# Reworking an antibody Fv against the prophage regulator AlpA

The target, prophage CP4-57 regulatory protein (AlpA) from an unclassified Janthinobacterium: MSTTTEVRKFLRLPSVIDIVGIQRTAIYDRIKKGTFPAPISLGPRAVVWDSTAIADWQDKIIAEAQGPAAKS

The starting antibody Fv: VH: QVQLQQWGAGLLKPSETLSLTCAVYGGSLSGNISSWIRQPPGKGLEWIGEINFLENLDYNPSLKSRVTISVDTSKNQFSLKLSSVTAADTAVYYCARAIDKDDYFATINWGQGTLVTVSS VL: DVVMTQSPLSLPVTPGEPASISCRSSQSLLLSNGDYALDWYLQKPGQSPQLLIYLASTRASGVPDRFSGSGSGTDFTLKISRVEAEDVGVYYCMQTFVFPLTFGQGTKVEIK

Modelled complex:
């Protein structure tokens, strides 16, 4: 149960590359390994990416790079 | 500049297994869709099946029980096996590669074709 | 299976004249993003097929401007504004809307 406050964007691969800073080949390699969100299939040959899935992935990467914050 | 080269036995007896291999030069198999299409002599094109960029397989239901498509990424090759062949399987077989264009995979590269004849 | 029906099946042409090939699908090819999942191929004599148009109207790289695709829903058209001798061969439409992918029967274009 989640509240969606705005319309999701379906991103094209060039936009995904620009947003995440990872080249096309590396994106598909990561998808294959399960370390990057897979696109949504619109049909046998057509795909798009969910902007929320990309944002969630970015949040995970940022959290991993920061590590557990030093807690006092 | 990407080239697909295909090879395999061109003459089979009924009940044998058709086996073809396609190698990709000047491009990567990874991140693309690898397809097989055939064309009986004097007839139109028939899609056999494909393995997509997530390695999901989809086969033409008319052939599904007899067809296997596999990939060897270390050799940049993919292959077709079609078991229990009959004269109806006589055709030119093409390998093909679909590439992401505008988030749509378009079939850009085709092999030169291999005529496979199944004797009666 | 989506049935793709081409017309005409044989199209004799005079060089320099326009040509038009129709492709009709048994169901809509409209994707949820507004694109049409329909491609066009040319198979020249003795050659493998080559892509001309994808997504109904987008020319593949290196394809001359004289080729154009149009249409929507179930009705699609490939036009050649001025036929050249090198344009002879068999033209196929193919739908990629659902598996299995299916081709039209082909339209043989030849010089009369």
């Amino acid at each position: 149960m989640s509240t969606t406050t705005e319309v999701r964007k379906f991103l094209r691969l060039p936009s995904v590359i620009d947003i995440v800073g990872i080249q096309r080949t590396a994106i598909y390699d990561r998808i294959k390994k399960g370390t990057f969100p897979a696109p949504i299939s619109l049909g046998p040959r057509a795909v798009v990416w969910d902007s929320t899935a990309i944002a969630d992935w970015q949040d995970k990467i940022i959290a991993e790079a920061q590590g557990p914050a030093a807690k006092s | 500049q990407v080239q697909l080269q295909q090879w395999g036995a061109g003459l089979l007896k009924p009940s044998e297994t058709l086996s073809l291999t396609c190698a990709v030069y000047g491009g990567s198999l990874s991140g693309n869709i690898s397809s097989w299409i055939r064309q009986p002599p004097g007839k139109g094109l028939e899609w056999i099946g494909e393995i997509n960029f997530l390695e999901n397989l989809d086969y033409n239901p008319s052939l599904k029980s007899r067809v296997t498509i596999s990939v060897d990424t270390s050799k940049n090759q993919f292959s077709l096996k079609l078991s229990s062949v009959t004269a109806a399987d006589t055709a030119v077989y093409y390998c093909a590669r679909a590439i992401d264009k505008d988030d749509y995979f378009a079939t850009i590269n085709w092999g030169q074709g291999t005529l496979v004849t199944v004797s009666s | 299976d989506v049935v793709m029906t081409q017309s005409p099946l044989s199209l004799p042409v005079t060089p320099g004249e326009p040509a038009s090939i129709s492709c009709r699908s048994s169901q809509s090819l409209l994707l949820s993003n507004g694109d049409y999942a329909l491609d066009w191929y040319l198979q020249k004599p003795g050659q493998s097929p080559q892509l001309l148009i994808y997504l109904a109207s987008t020319r593949a790289s290196g394809v001359p401007d004289r080729f154009s695709g149009s249409g929507s829903g179930t009705d699609f058209t490939l036009k050649i504004s001025r036929v050249e001798a090198e344009d002879v061969g068999v033209y196929y439409c193919m739908q990629t809307f659902v598996f299995p992918l299916t081709f039209g029967q082909g339209t043989k274009v030849e010089i009369k």

The target's site includes helical residues Leu13, Pro14, Arg24, Thr25, Tyr28, Asp29, Ile31 and Lys32, strand residues Leu42, Gly43, Ala46 and Val47, and loop residues Arg12, Pro44 and Arg45. Numbering is sequential along each chain, with no antibody scheme applied. Every structure and outcome here is computed, and none is measured. Each trial makes its swaps on the reference, the best design so far.

1. Would heavy-chain p.Phe53Pro, p.Ile99Val and p.Asp103Gly with light-chain p.Thr58Asn outcompete the starting reference? Plausibly not; they look evenly matched. In CDR-H2, Pro53 keeps contact with target Tyr28 but gives up Pro39 and Val47. In CDR-H3, Gly103 loses the target's Arg12 and Leu13 but retains the backbone hydrogen bond to Val47. Heavy-chain Leu54 and Asp100 gain packing, perhaps compensating. The reference stays.

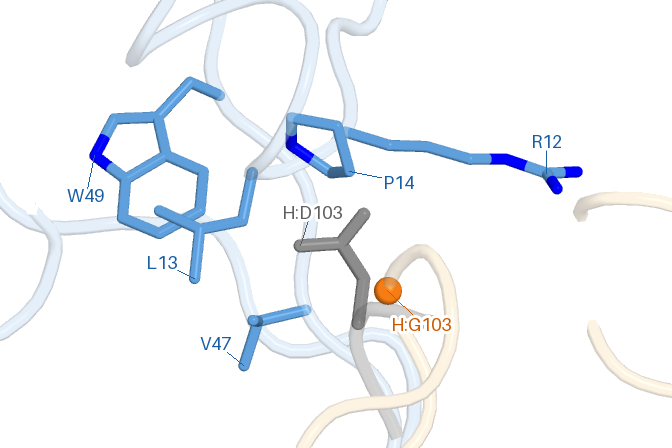
Heavy-chain p.Asp103Gly, with the old side chain gray, the new residue orange, and target Arg12, Leu13 and Val47 blue. Dashes in these pictures mark polar contacts in a single prediction; some don't hold up in repeat predictions, and the text doesn't count them.

2. Should I expect heavy-chain p.Gly31Ala and p.Asp103Gly to boost binding? Yes, a boost is likely. In CDR-H1, Ala31 trades a backbone hydrogen bond to target Arg24 for packing on Tyr28, whose ring suits a methyl group. Gly103 still pairs with target Val47, while heavy-chain Asp100 and Asp102 settle against target Leu13 and Pro14, possibly using the vacated room. Both swaps enter the reference.

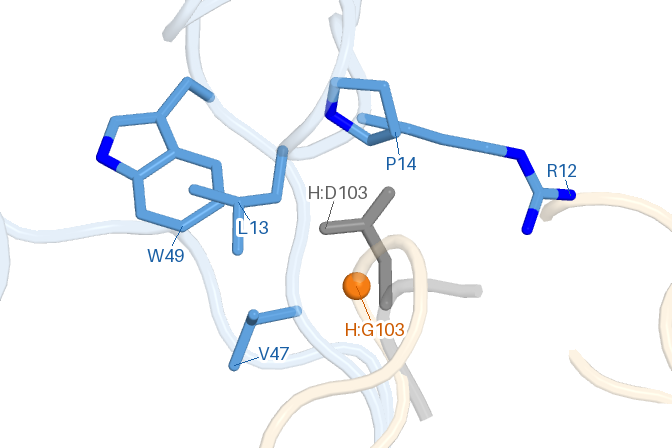
Heavy-chain p.Asp103Gly beside target Leu13, Pro14 and Val47.

3. If the reference acquires heavy-chain p.Phe53Leu and p.Asp100Gln with light-chain p.Thr96Ser and p.Phe97Arg, which way does binding move? Sharply downward, most likely. Leu53 loses target Pro39, and Gln100 still hydrogen-bonds to Tyr28 but stops packing on it. Arg97 brings positive charge near the target's Arg45 loop, which may be unwelcome. Heavy-chain Ser30 also loses its hydrogen bond to target Asp29.

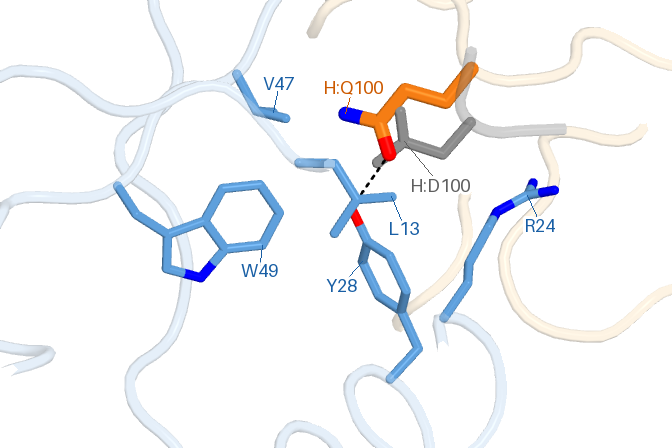
Heavy-chain p.Asp100Gln beside target Leu13 and Tyr28.

4. Are heavy-chain p.Ser30Asn, p.Phe53Val and p.Tyr104Arg with light-chain p.Thr96Ile bad news for binding? Yes, predicted binding suffers. Asn30 adds packing on target Thr25, but Val53 loses Pro39. Tyr104 lay against target Arg45 and Ala46, whereas Arg104 keeps only Ala46, and neighboring Phe105 loses a hydrogen bond to Arg45. An aromatic ring plausibly suits that arginine better than another positive charge does.

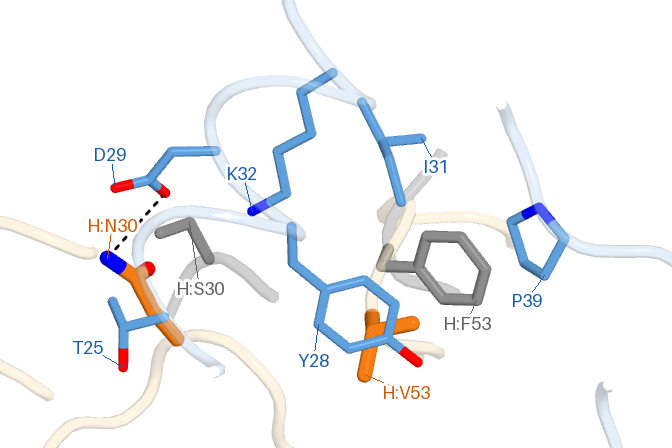
Heavy-chain p.Ser30Asn and p.Phe53Val near target Thr25, Tyr28, Asp29 and Pro39.

5. Would heavy-chain p.Ala31Gly with light-chain p.Thr96Asn outcompete the reference? No, plausibly it would lose. Gly31 recovers its hydrogen bond to target Arg24 but surrenders the packing on Tyr28, while Asn96 touches Arg45 as threonine did. This suggests that the alanine methyl is useful, though the light-chain swap could share the blame.

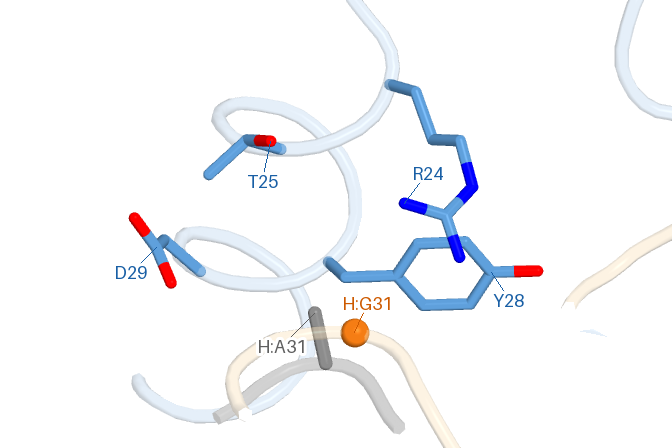
Heavy-chain p.Ala31Gly beside target Arg24 and Tyr28.

6. Should I expect a boost from heavy-chain p.Phe53Ile, p.Leu54Lys and p.Asp100Tyr with light-chain p.Phe99Leu? No, expect a steep decline. Leu54 packed on target Ile31, a hydrophobic match, while Lys54 finds no lasting partner. Ile53 loses target Pro39, and Tyr100 leaves Tyr28 to lie on Leu13 and Pro14. Weaker coverage of the Tyr28 helix may be the cost.

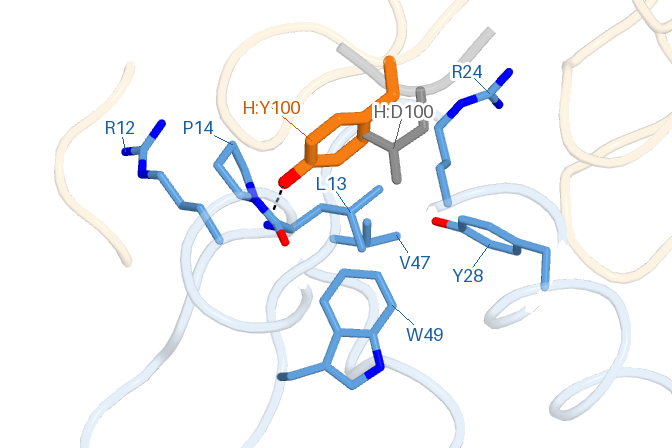
Heavy-chain p.Asp100Tyr among target Leu13, Pro14 and Tyr28.

7. Suppose the reference takes heavy-chain p.Glu50Met and p.Asp102Trp: where does binding go? Far downward, most likely. Glu50 formed a salt bridge with target Arg45, and Asp102 touched Pro14 and hydrogen-bonded to Arg12 through its backbone. The variant cannot be placed reliably, so its contacts are unknown. Removing acids beside target arginines is a reasonable suspect.

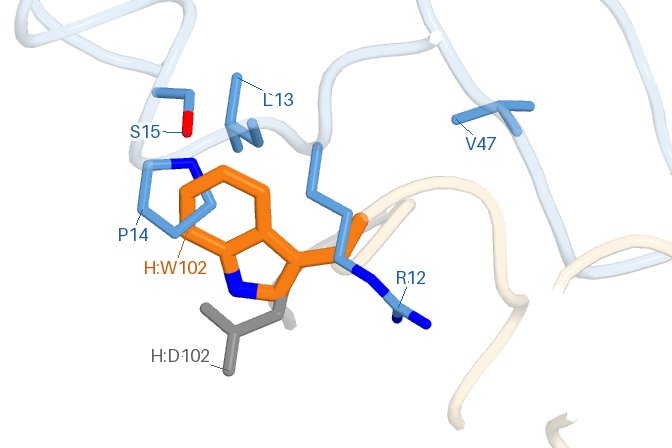
Heavy-chain p.Asp102Trp, laid onto the earlier design's pose, near target Arg12 and Pro14.

8. Do heavy-chain p.Leu29Ile and p.Asp100Asn spell trouble? Yes, modelled binding suffers badly. Position 29 has no stable target contact either way, and Asn100 keeps Leu13 and the hydrogen bond to Tyr28, losing only its packing on that ring. Heavy-chain Ser30 and Phe105 release target Asp29 and Tyr28, respectively. The loops may have shifted, but these modest changes hardly explain so large a fall.

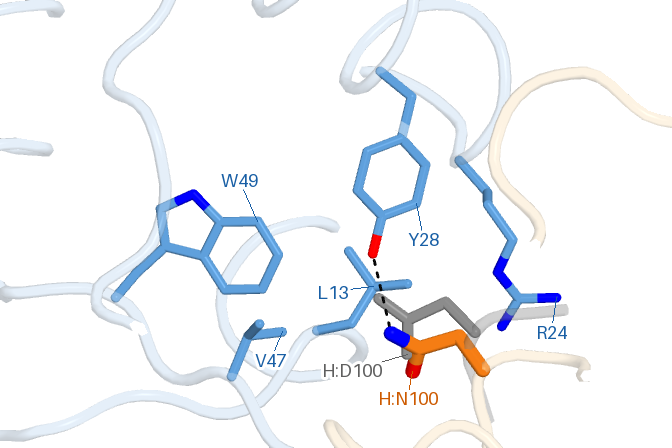
Heavy-chain p.Asp100Asn beside target Leu13 and Tyr28.

9. Would heavy-chain p.Asp100Tyr, p.Gly103Tyr, p.Tyr104Arg and p.Phe105Leu outcompete the reference? No, plausibly this variant would lose by a wide margin. Tyr103 packs on target Arg12, but the backbone bond to Val47 disappears. Arg104 leaves Arg45 and Ala46 for a likely repulsive position near Arg12, and Leu105 loses Tyr28 and Val47. Heavy-chain Glu55 also loses its salt bridge to target Lys32, suggesting disruption beyond CDR-H3.

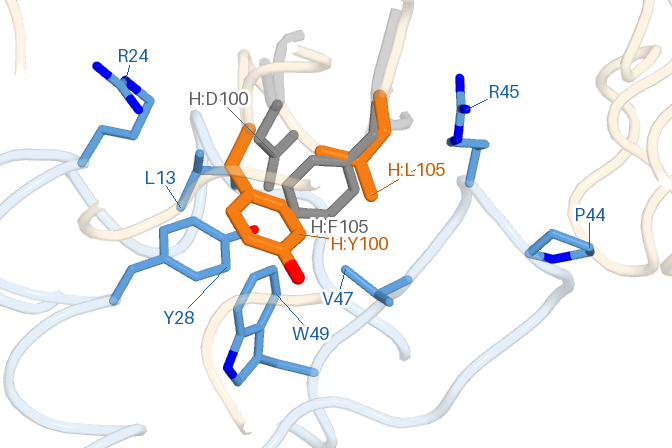
Heavy-chain p.Asp100Tyr and p.Phe105Leu near target Tyr28, Arg45 and Val47.

10. Should I expect heavy-chain p.Ile99Leu with light-chain p.Phe99Gln to strengthen binding? No, expect little change. Leu99 packs on target Arg24, which isoleucine only grazed. In CDR-L3, Gln99 rests on target Pro44 as phenylalanine did, so that contact apparently needs no aromatic ring. Neither swap is kept.

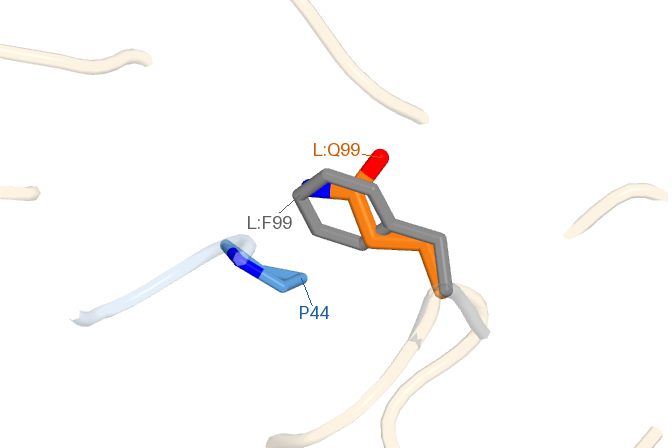
Light-chain p.Phe99Gln beside target Pro44.

11. If the reference gains heavy-chain p.Ser34Ala, p.Phe53Pro and p.Leu57Pro with light-chain p.Asp35Asn, which way does binding move? Upward, most likely. Pro53 gives up target Pro39 but stays on Tyr28, where heavy-chain Leu54 joins it. Positions 34 and 57 have no steady target contact, Asn35 forfeits a salt bridge to target Arg12, and heavy-chain Asp100 and Phe105 release Tyr28. The contacts do not explain the gain, though the prolines may stiffen CDR-H2. All four swaps enter the reference.

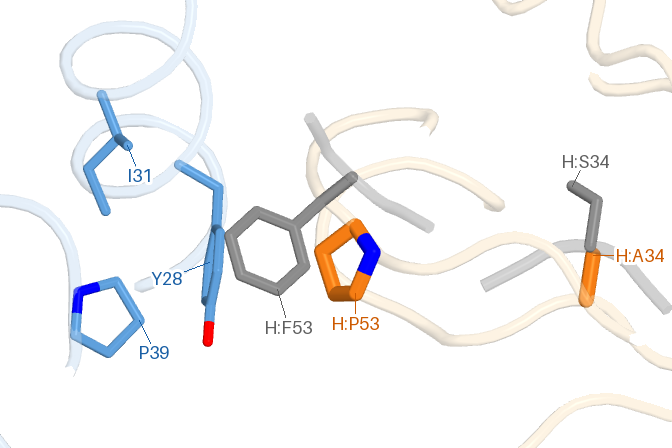
Heavy-chain p.Phe53Pro and p.Ser34Ala with target Tyr28, Ile31 and Pro39.

12. Is heavy-chain p.Phe105Leu with light-chain p.Phe99Lys bad news? Yes, computed binding falls steeply. Leu105 preserves the packing and backbone hydrogen bonds to target Arg45, and Lys99 still touches Pro44, so the contacts leave the fall unexplained. Losing a ring beside Arg45 or adding positive charge near it could be responsible.

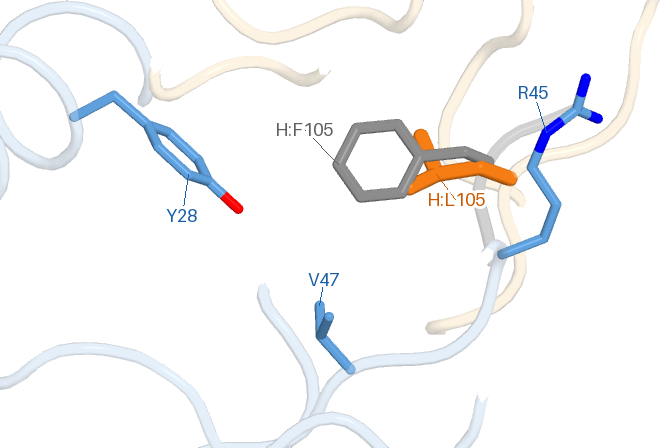
Heavy-chain p.Phe105Leu beside target Tyr28, Arg45 and Val47.

13. Would heavy-chain p.Asp100Ala and p.Gly103Tyr outcompete the reference? Plausibly not; they look level. Ala100 only brushes target Leu13, where aspartate packed. Tyr103 adds packing on Arg12 and Ala46 and, unlike in trial 9, preserves the backbone bond to Val47. Position 103 can apparently hold a ring in this setting, and gains may offset losses. The reference is unchanged.

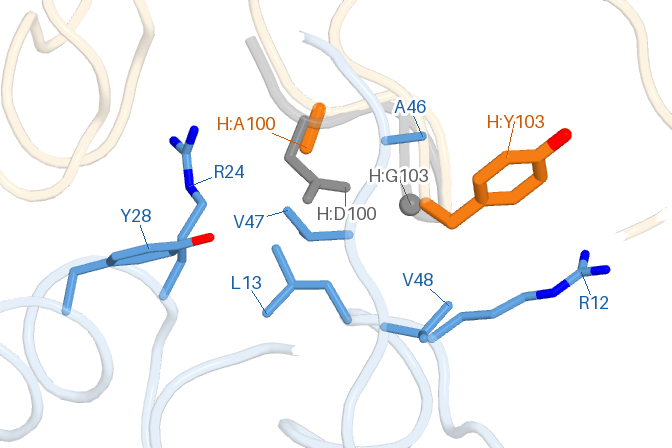
Heavy-chain p.Gly103Tyr and p.Asp100Ala near target Arg12, Leu13, Ala46 and Val47.

14. Should I expect heavy-chain p.Ala31Gly, p.Pro57Leu and p.Gly103Asp with light-chain p.Asn35Asp to help? No, expect a large decline. These reversions remove Ala31's packing on target Arg24, Thr25 and Tyr28, leaving a backbone bond to Arg24. Asp103 gains a salt bridge to target Arg12 but loses the Val47 pairing, and the restored Asp35 finds no partner. The new salt bridge seems unable to repay the losses.

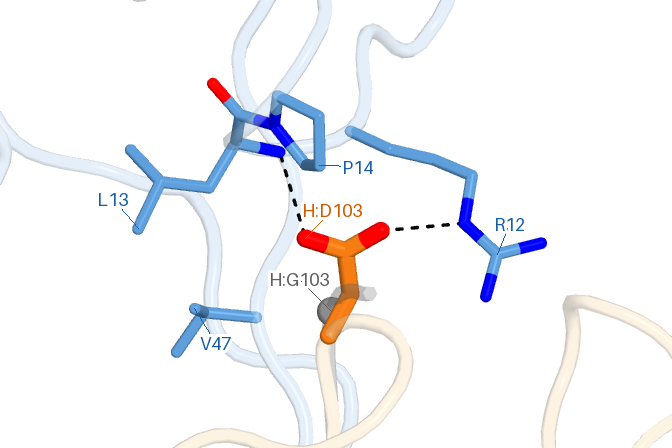
Heavy-chain p.Gly103Asp beside target Arg12, Leu13 and Val47.

15. Suppose the reference takes heavy-chain p.Ser28Ala, p.Ala31Met and p.Asp100Glu with light-chain p.Leu101Tyr: where does binding go? Steeply downward, most likely. Ala28 and Met31 both lose touch with target Thr25, and Glu100 abandons Leu13 for a salt bridge to Arg24. Tyr101 adds packing and a hydrogen bond to target Arg45. Despite the new polar contacts, the larger side chains may crowd a close fit.

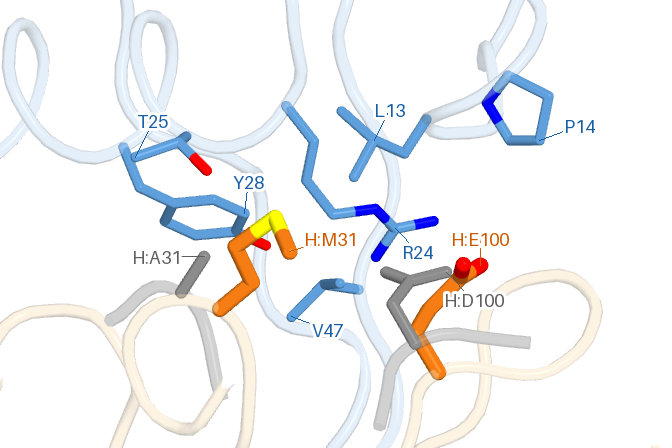
Heavy-chain p.Ala31Met and p.Asp100Glu near target Leu13, Arg24, Thr25 and Tyr28.

16. Do heavy-chain p.Ser35Thr and p.Tyr104His hurt? Yes, predicted binding suffers greatly. Position 35 skims target Arg45 before and after. Tyr104 covered Arg45 and Ala46, whereas the smaller, more polar His104 only grazes Arg45. That lost packing is the likelier cause and fits the arginine variants at 104, although threonine's effect is not separated.

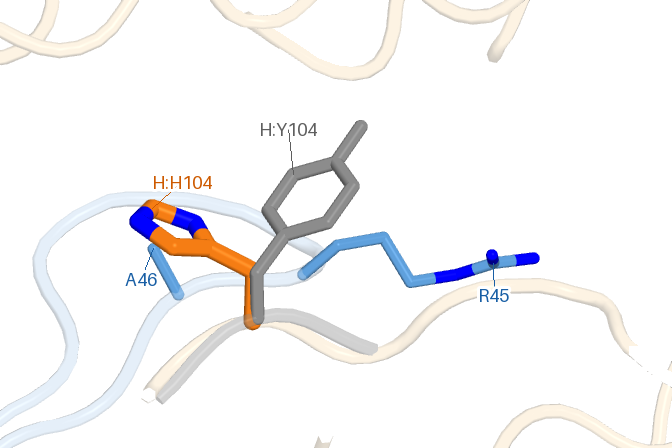
Heavy-chain p.Tyr104His beside target Arg45 and Ala46.

17. Would heavy-chain p.Ala31Lys, p.Ala98Gly and p.Asp100Arg with light-chain p.Phe97Tyr outcompete the reference? No, plausibly this variant would lose heavily. No dependable pose emerges, so any explanation rests on the old contacts. Ala31 sat against target Arg24, Thr25 and Tyr28, and Asp100 against Leu13. Long, positive replacements could both crowd that surface and repel Arg24.

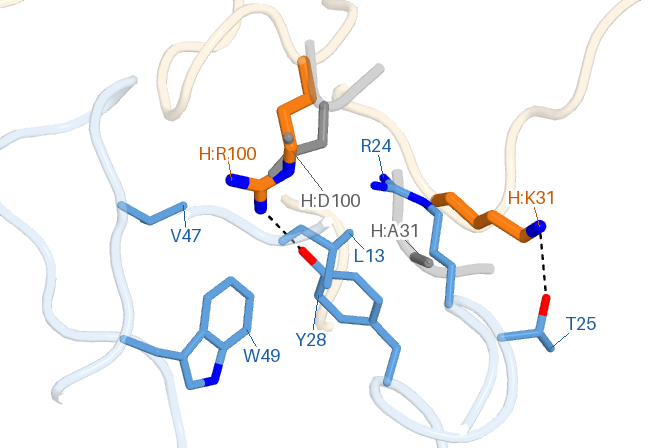
Heavy-chain p.Ala31Lys and p.Asp100Arg near target Leu13, Arg24 and Tyr28.

The best design overall comes from trial 11, with a confidently modelled interface and predicted binding far better than the start. It carries heavy-chain p.Gly31Ala, p.Ser34Ala, p.Phe53Pro, p.Leu57Pro and p.Asp103Gly, and light-chain p.Asp35Asn.

Its sequence: VH: QVQLQQWGAGLLKPSETLSLTCAVYGGSLSANIASWIRQPPGKGLEWIGEINPLENPDYNPSLKSRVTISVDTSKNQFSLKLSSVTAADTAVYYCARAIDKDGYFATINWGQGTLVTVSS VL: DVVMTQSPLSLPVTPGEPASISCRSSQSLLLSNGNYALDWYLQKPGQSPQLLIYLASTRASGVPDRFSGSGSGTDFTLKISRVEAEDVGVYYCMQTFVFPLTFGQGTKVEIK

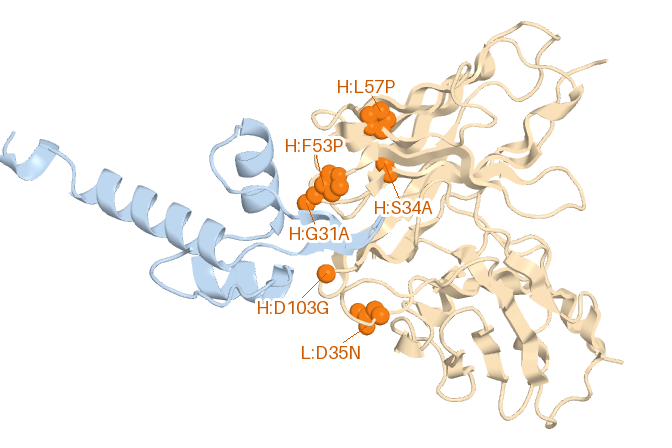
The final complex, with the target pale blue, the binder pale orange and side chains that differ from the start as orange spheres.

What does this target want from a binder? Since every trial combines swaps, single-position preferences are inferences. The predictions favor surrounding target Arg45 with an acid at heavy-chain 50, aromatic rings at 104 and 105, and a hydrogen-bonding threonine at 107. Light-chain Thr96 also packs there, while light-chain Leu101 and Phe99 cover target Pro44, where glutamine at 99 appears tolerable.

On the target's Tyr28 helix, they favor compact, nonpolar heavy-chain Ala31 and Pro53, with Leu54 against target Ile31 and Glu55 pairing with Lys32. In CDR-H3, they favor a short residue at 100 beside target Leu13, Asp102 facing Arg12, and a residue at 103 that keeps the backbone bond to Val47, as glycine does.

The predictions argue against adding positive charge opposite this arginine-rich site, placing long side chains at heavy-chain 31 or 100, replacing Tyr104 or Phe105, and giving up close packing to gain a salt bridge.